The starting design is a 94-residue minibinder set against the catalytic chain of chloroplast ferredoxin-thioredoxin reductase from flowering plants. Every structure and binding effect described here is computed, not measured.

Target: MTSTVTTTVGCGGLPVRPLSTATRGRPRRCAVRAQAAGADASNDKSVEVMRKFSEQYARRSNTFFCADKTVTAVVIKGLADHRDTLGAPLCPCRHYDDKAAEVAQGFWNCPCVPMRERKECHCMLFLTPDNDFAGKDQVISFEEIKEATSKF

Starting design: QGYYILDLLEKLVFGLASREELIRMIMKILGISRREAEEMLRIGERMLREMKRRVREMGGLSRKEVRREQYKLYRYLMAMFVMKLIKAEKRARQ

The two are predicted to dock like this:
Amino acid sequence: MTSTVTTTVGCGGLPVRPLSTATRGRPRRCAVRAQAAGADASNDKSVEVMRKFSEQYARRSNTFFCADKTVTAVVIKGLADHRDTLGAPLCPCRHYDDKAAEVAQGFWNCPCVPMRERKECHCMLFLTPDNDFAGKDQVISFEEIKEATSKF
Amino acid sequence: QGYYILDLLEKLVFGLASREELIRMIMKILGISRREAEEMLRIGERMLREMKRRVREMGGLSRKEVRREQYKLYRYLMAMFVMKLIKAEKRARQ
Repeated sequence: MTSTVTTTVGCGGLPVRPLSTATRGRPRRCAVRAQAAGADASNDKSVEVMRKFSEQYARRSNTFFCADKTVTAVVIKGLADHRDTLGAPLCPCRHYDDKAAEVAQGFWNCPCVPMRERKECHCMLFLTPDNDFAGKDQVISFEEIKEATSKF
Repeated sequence: QGYYILDLLEKLVFGLASREELIRMIMKILGISRREAEEMLRIGERMLREMKRRVREMGGLSRKEVRREQYKLYRYLMAMFVMKLIKAEKRARQ
């Protein structure tokens, strides 16, 4: 409860100065790049979290990434984006009528129930060795993800 | 149900659905307009035609080799559609 810091508190001088106005005074070229860089940096943290999760889970589940790791990269990116926007790694390869409800229910939060129970990944992220799409890797670097997703 | 990208691609690549059904699936899965879904479908159809042309020009391919070419297309379209979904969701938030 008190860990909410009573939100009434000006933590670290919060109400004193709006730091964002200082950055808004910068040249527009810098502001545009700063906004993109800031958004990219925040998402990059989630990409790294989901990348590590994916490598760890592939090892634990005895599954492999797709033979084309471009698929692996875009799926990890999708999980990271959902982590940022929904607070959970909801499967990025499906339609949902209500994403918040699905996140709360948890069935499609990666690793989803079909994957945990039957090793059935609809994203082709975690593939059994006998799957025609399976590669031989259980590793993917952050740089590989950035490079592959930049093509789109 | 047919509400996921992998099912859509299987239907597209193996000719298991009408053009209208594919458009509706793309619209529903990606949450995009009909115009955008038709454009996505045209891209997929062009790539499928190019793959089929390449297979014919090579000649003499075994069934295994043809399936490998289909799987290469399938993996690429999967990546393209997932990225489109990511971008569409980002746009909707803005």

The binder's fourth helix supplies most of the interface. Its Met78, Ala79, Val82 and Met83 cover a largely nonpolar patch around target Val71 and Val74. At one end, binder Tyr71, Tyr74 and Arg75 gather around target Phe133; at the other, binder Glu89 meets target His82 and Lys99. Near the binder's N-terminus, Tyr3 and Ile5 form backbone hydrogen bonds with target His95 and Cys93. Each mutant is built on, and compared with, the best design so far: the incumbent.

Is Met80Glu with Leu85Phe a gain-of-affinity pair?

Prediction: No, it reduces affinity sharply. In the incumbent, Met80 rests on target Phe152, while Leu85 grazes target Pro92 and Arg94. The mutant cannot be placed reliably. Either a charge beside an aromatic ring or extra bulk beside the loop could be responsible.

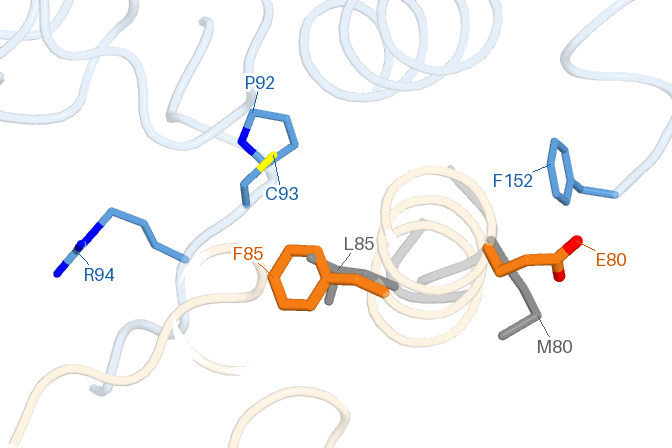
Met80Glu and Leu85Phe near target Pro92, Arg94 and Phe152, with old side chains gray, new ones orange and target residues blue. These views use one predicted model apiece and draw its polar contacts as dashes; the text counts only contacts that most of the models share.

Does Glu89Arg improve binding, or is it a liability?

Prediction: It's a serious liability. Binder Glu89 hydrogen-bonds to target His82 and forms a salt bridge with target Lys99. No dependable complex emerges with arginine, plausibly because it turns that charge attraction into repulsion.

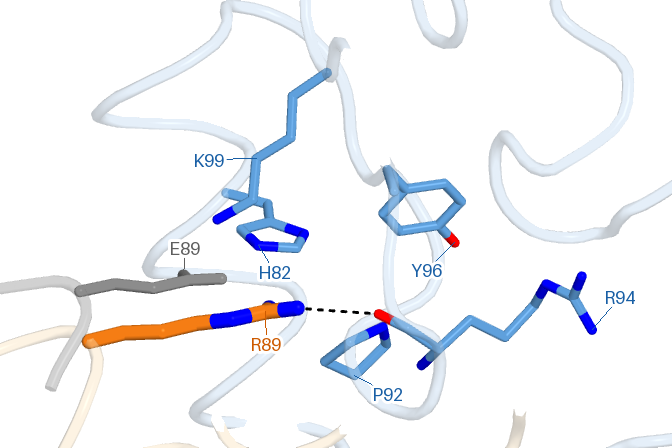
Glu89Arg beside target His82 and Lys99.

With Ala79Val and Met83Val, is binding tightened or loosened?

Prediction: Greatly loosened, by the look of it. Binder Ala79 nestles among target Thr70, Val71, Val74 and Phe152, and binder Met83 reaches target Val74, Thr149 and Phe152. The mutant's placement is uncertain. Valine may crowd the first site and fall short in the second, and its branching suits helices poorly.

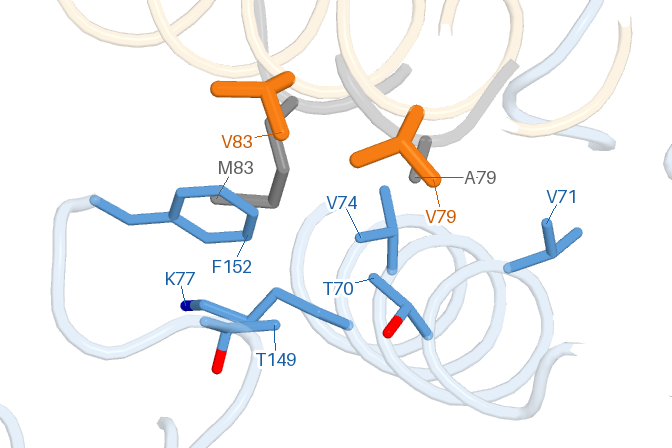
Ala79Val and Met83Val among target Thr70, Val71, Val74, Thr149 and Phe152.

Given Ile29Val and Glu89Asp, would the binder hold on more firmly?

Prediction: No, far less firmly. Binder position 29, in the second helix, only brushes target His95 either way. Asp89 keeps the salt bridge to target Lys99 but loses the hydrogen bond to target His82. The shorter acid is the likelier culprit, though it is not tested alone.

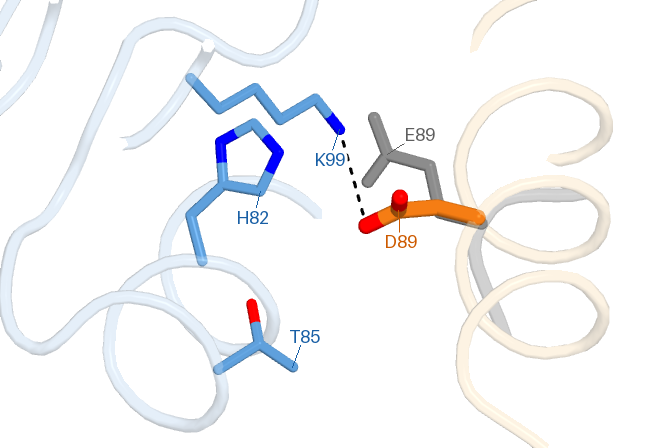
Glu89Asp with target His82, Thr85 and Lys99.

Is the Ala79Lys mutant a stronger or weaker binder than the incumbent?

Prediction: Much weaker. Lysine gains a salt bridge to target Asp68 and a hydrogen bond to target Thr70. However, binder positions 79 and 80 both lose target Phe152, and binder Met78 loses target Cys93. A long, charged side chain in alanine's snug site probably disturbs more than its new bonds repay.

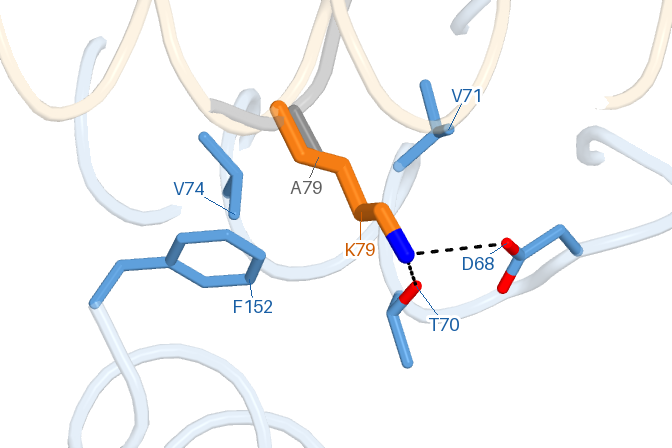
Ala79Lys amid target Asp68, Thr70, Val71, Val74 and Phe152.

Now, Met80Val: good idea or bad idea for binding?

Prediction: Bad idea; binding drops. Valine still touches target Phe152, which loses binder Tyr76 and Ala79 and gains packing from binder Lys87. This reshuffling offers no clear explanation; valine's weaker preference for helices may contribute.

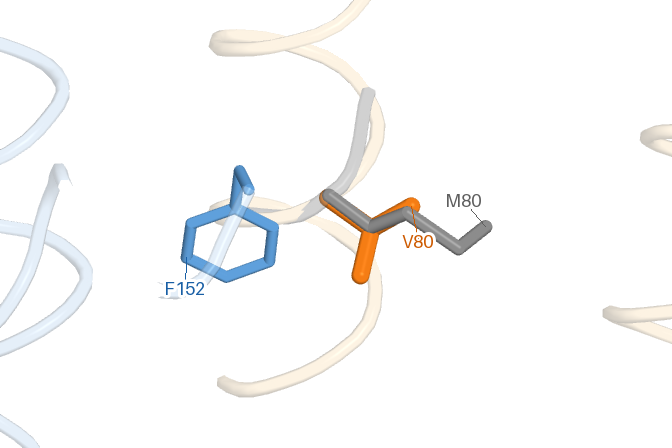
Met80Val next to target Phe152.

Is Tyr76Lys a gain-of-affinity mutation?

Prediction: Yes, affinity improves greatly, and this mutant becomes the incumbent. Tyr76, on the binder's fourth helix, lies against target Phe152, whereas lysine has no lasting partner. That target ring also loses binder Ala79 and Met80 and picks up packing from binder Lys87. The contacts do not explain the gain, although lysine generally suits a solvent-facing helix position.

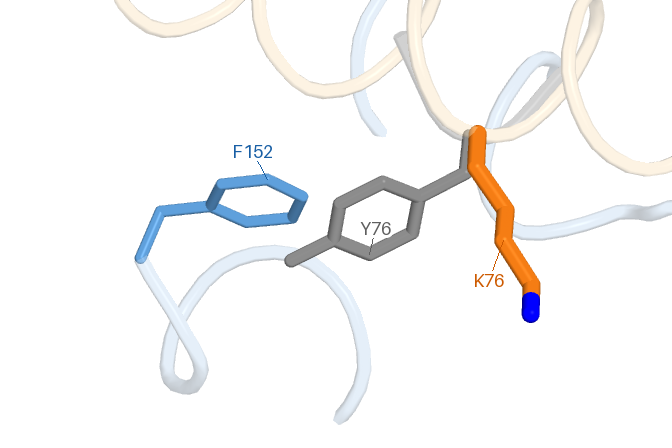
Tyr76Lys near target Phe152.

Does Lys87Leu improve binding, or is it a liability?

Prediction: Neither; it's about neutral, and Lys87 stays. The lysine leans on target Phe152 and hydrogen-bonds to its backbone, while leucine hardly reaches it. Those interactions apparently add little, perhaps because water competes for the bond.

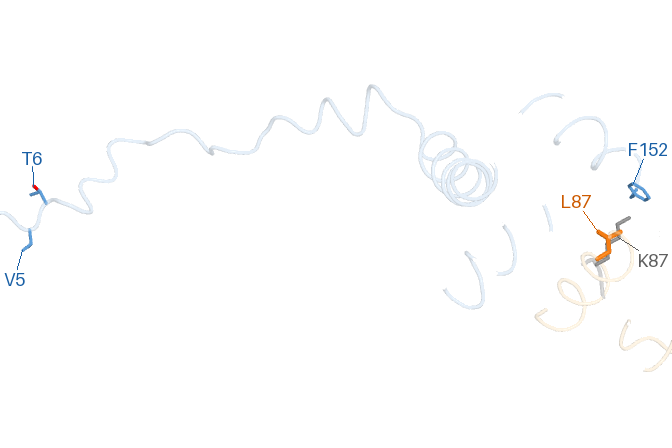
Lys87Leu with target Val5, Thr6 and Phe152.

With Tyr4Ser and Lys87Gln, does the grip tighten or loosen?

Prediction: It appears to loosen. In the incumbent, the loop residue Tyr4 lies against target Arg94, Trp108 and His122; serine merely skims target Cys93 and Arg94. Gln87 keeps the hydrogen bond to target Phe152 but not the packing. Since binder position 87 tolerates leucine, the missing aromatic ring is the more probable cause.

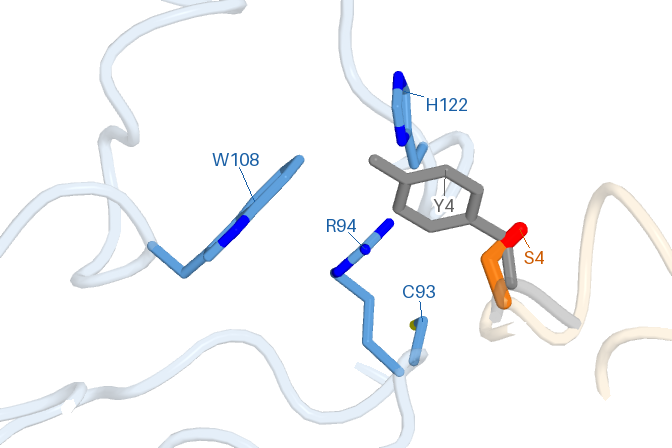
Tyr4Ser among target Cys93, Arg94, Trp108 and His122.

Would Val82Gln make the binder hold the target more firmly?

Prediction: No, much less firmly. Binder Val82 sits on target Val74 in the middle of the interface, and the mutant finds no convincing bound arrangement. Burying a longer, polar amide on this greasy surface is probably costly.

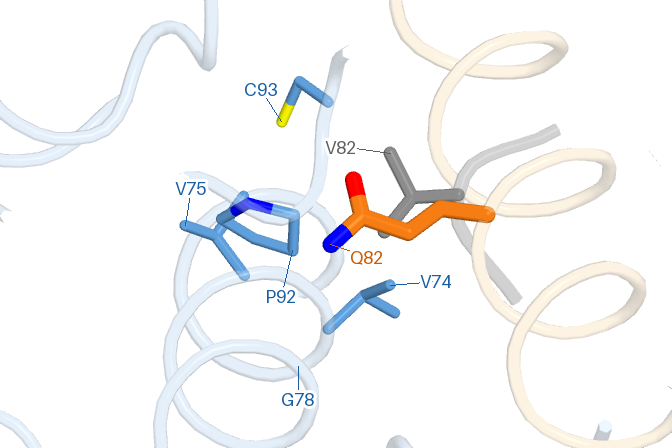
Val82Gln facing target Val74, Val75, Gly78, Pro92 and Cys93.

Does the Leu85Lys mutant bind more strongly or more weakly than the incumbent?

Prediction: More strongly, so Lys85 joins Lys76 in the new incumbent. Leucine only brushes the target loop from Pro92 to Arg94. Lysine lies along target Pro92 and hydrogen-bonds to the backbone of target Arg94. Its flexible stem and donor tip seem well matched to this loop.

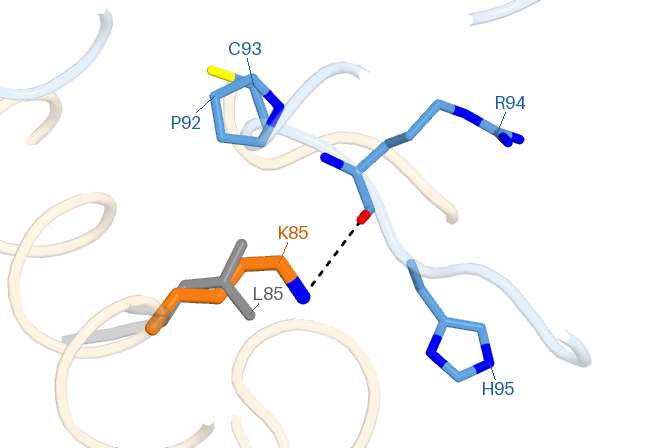
Leu85Lys alongside target Pro92, Cys93, Arg94 and His95.

How about Met83Ile with Lys85Glu: good or bad for binding?

Prediction: Bad; binding drops steeply, and no trustworthy pose remains. Glutamate cannot donate lysine's hydrogen bond to target Arg94, and isoleucine may not span target Val74, Thr149 and Phe152 as methionine does. The two effects cannot be separated.

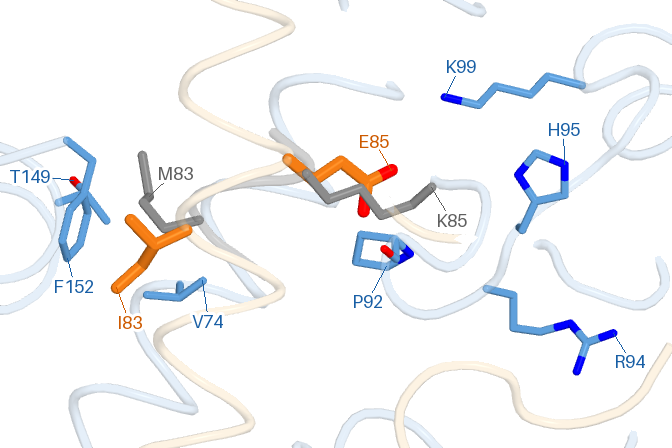
Met83Ile and Lys85Glu with target Val74, Pro92, Arg94, Thr149 and Phe152.

Does Leu6Gln bring a gain in affinity?

Prediction: No, affinity is essentially unchanged, and Leu6 stays. This first-helix leucine contacts target His122 and Met124. Glutamine gives up the methionine but keeps the histidine and adds a hydrogen bond to it, seemingly an even trade.

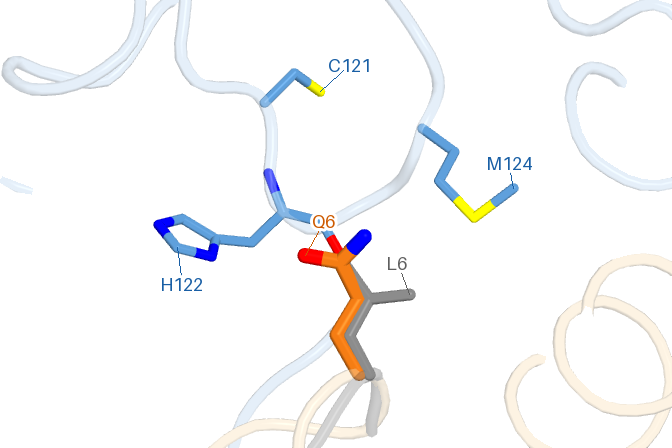
Leu6Gln beside target Cys121, His122 and Met124.

Do Lys85Tyr and Lys87Val improve binding, or are they a liability?

Prediction: Together they're a major liability. Tyr85 touches target His82 and Pro92 and hydrogen-bonds to target Lys99, but the bond to target Arg94 disappears. Val87 touches target Phe152 without bonding to its backbone. The binder's fourth helix gains contacts elsewhere while its N-terminal loop loses some. The tyrosine is suspect, given the tolerance at binder position 87, but valine may also strain the helix.

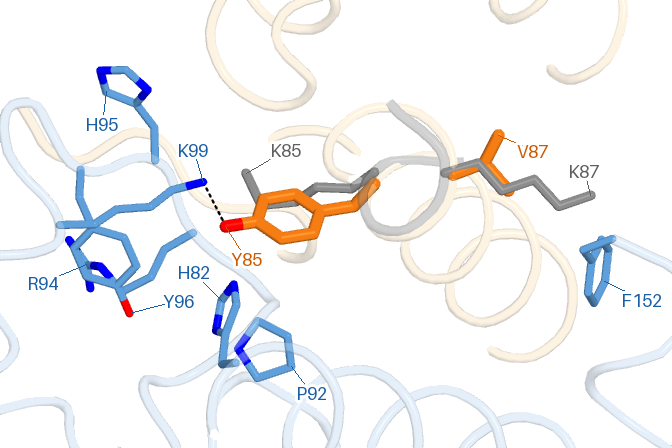
Lys85Tyr and Lys87Val near target His82, Pro92, Arg94, Lys99 and Phe152.

With Lys87Asn, is binding tightened or loosened?

Prediction: Seemingly neither, so the incumbent stands. Asparagine loses lysine's hydrogen bond to target Phe152 and scarcely touches that residue. As with leucine, the contact looks dispensable.

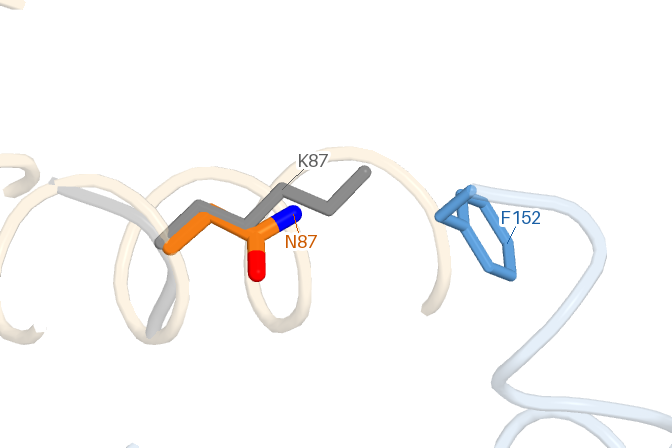
Lys87Asn next to target Phe152.

Carrying Tyr74Ile and Arg75Asn, would the binder hold on more firmly?

Prediction: Yes, more firmly, and both mutations are kept. Ile74 preserves tyrosine's contact with target Phe133. Asn75 retains target Asp68 but gives up arginine's contacts with target Cys66 and Phe133. Binder Leu6 now reaches that phenylalanine, while binder Tyr3 and Tyr4 shed some packing. Smaller side chains may let the binder settle around the ring, though neither mutation can be credited alone.

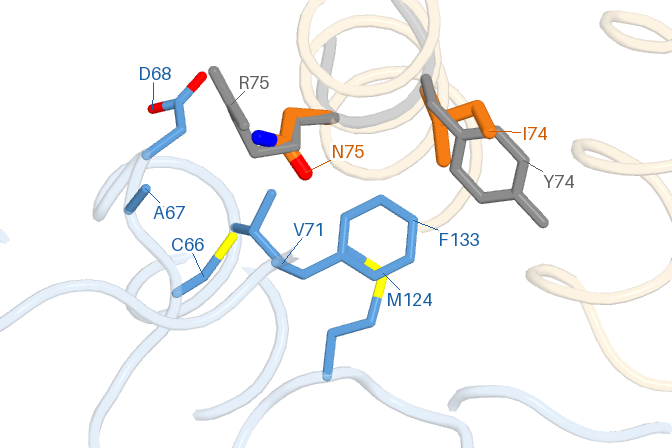
Tyr74Ile and Arg75Asn among target Cys66, Asp68, Met124 and Phe133.

The best design overall carries Tyr74Ile, Arg75Asn, Tyr76Lys and Leu85Lys. Its interface is modelled with confidence, and it is predicted to bind far better than the starting design.

Final design: QGYYILDLLEKLVFGLASREELIRMIMKILGISRREAEEMLRIGERMLREMKRRVREMGGLSRKEVRREQYKLINKLMAMFVMKKIKAEKRARQ

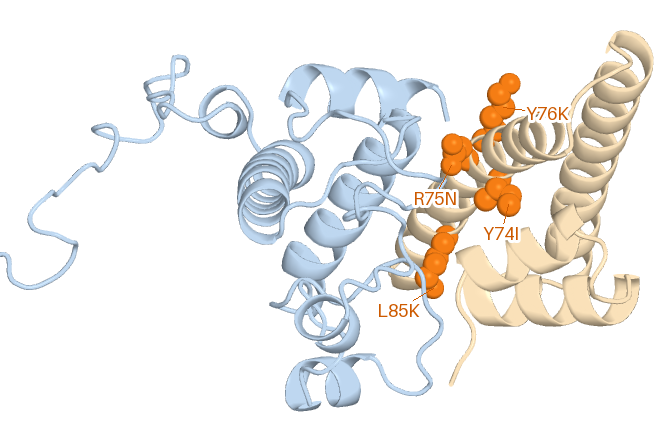
The final complex, with the target pale blue, the binder pale orange and side chains that differ from the start as orange spheres.

What, then, does this target want? The predictions favor a helix with a closely fitted nonpolar center: tiny Ala79, compact Val82, and flexible Met78 and Met83 over target Val71 and Val74. Beside it, they favor binder Glu89, long enough to reach both target His82 and Lys99, and binder Lys85, donating to the backbone of target Arg94. The binder's N-terminal backbone pairing persists, and its aromatic Tyr4 probably helps. Lysine is strongly preferred to tyrosine at binder position 76, and Ile74 with Asn75 is favored as a pair. Binder positions 6 and 87 allow some latitude.

On the binder, the predictions argue against bulk at 79, a polar side chain at 82, valine at 80 and positive charge at 89. Less certainly, because the mutations come in pairs, they also disfavor valine or isoleucine at 83, aromatic or acidic residues at 85, and a shorter acid at 89.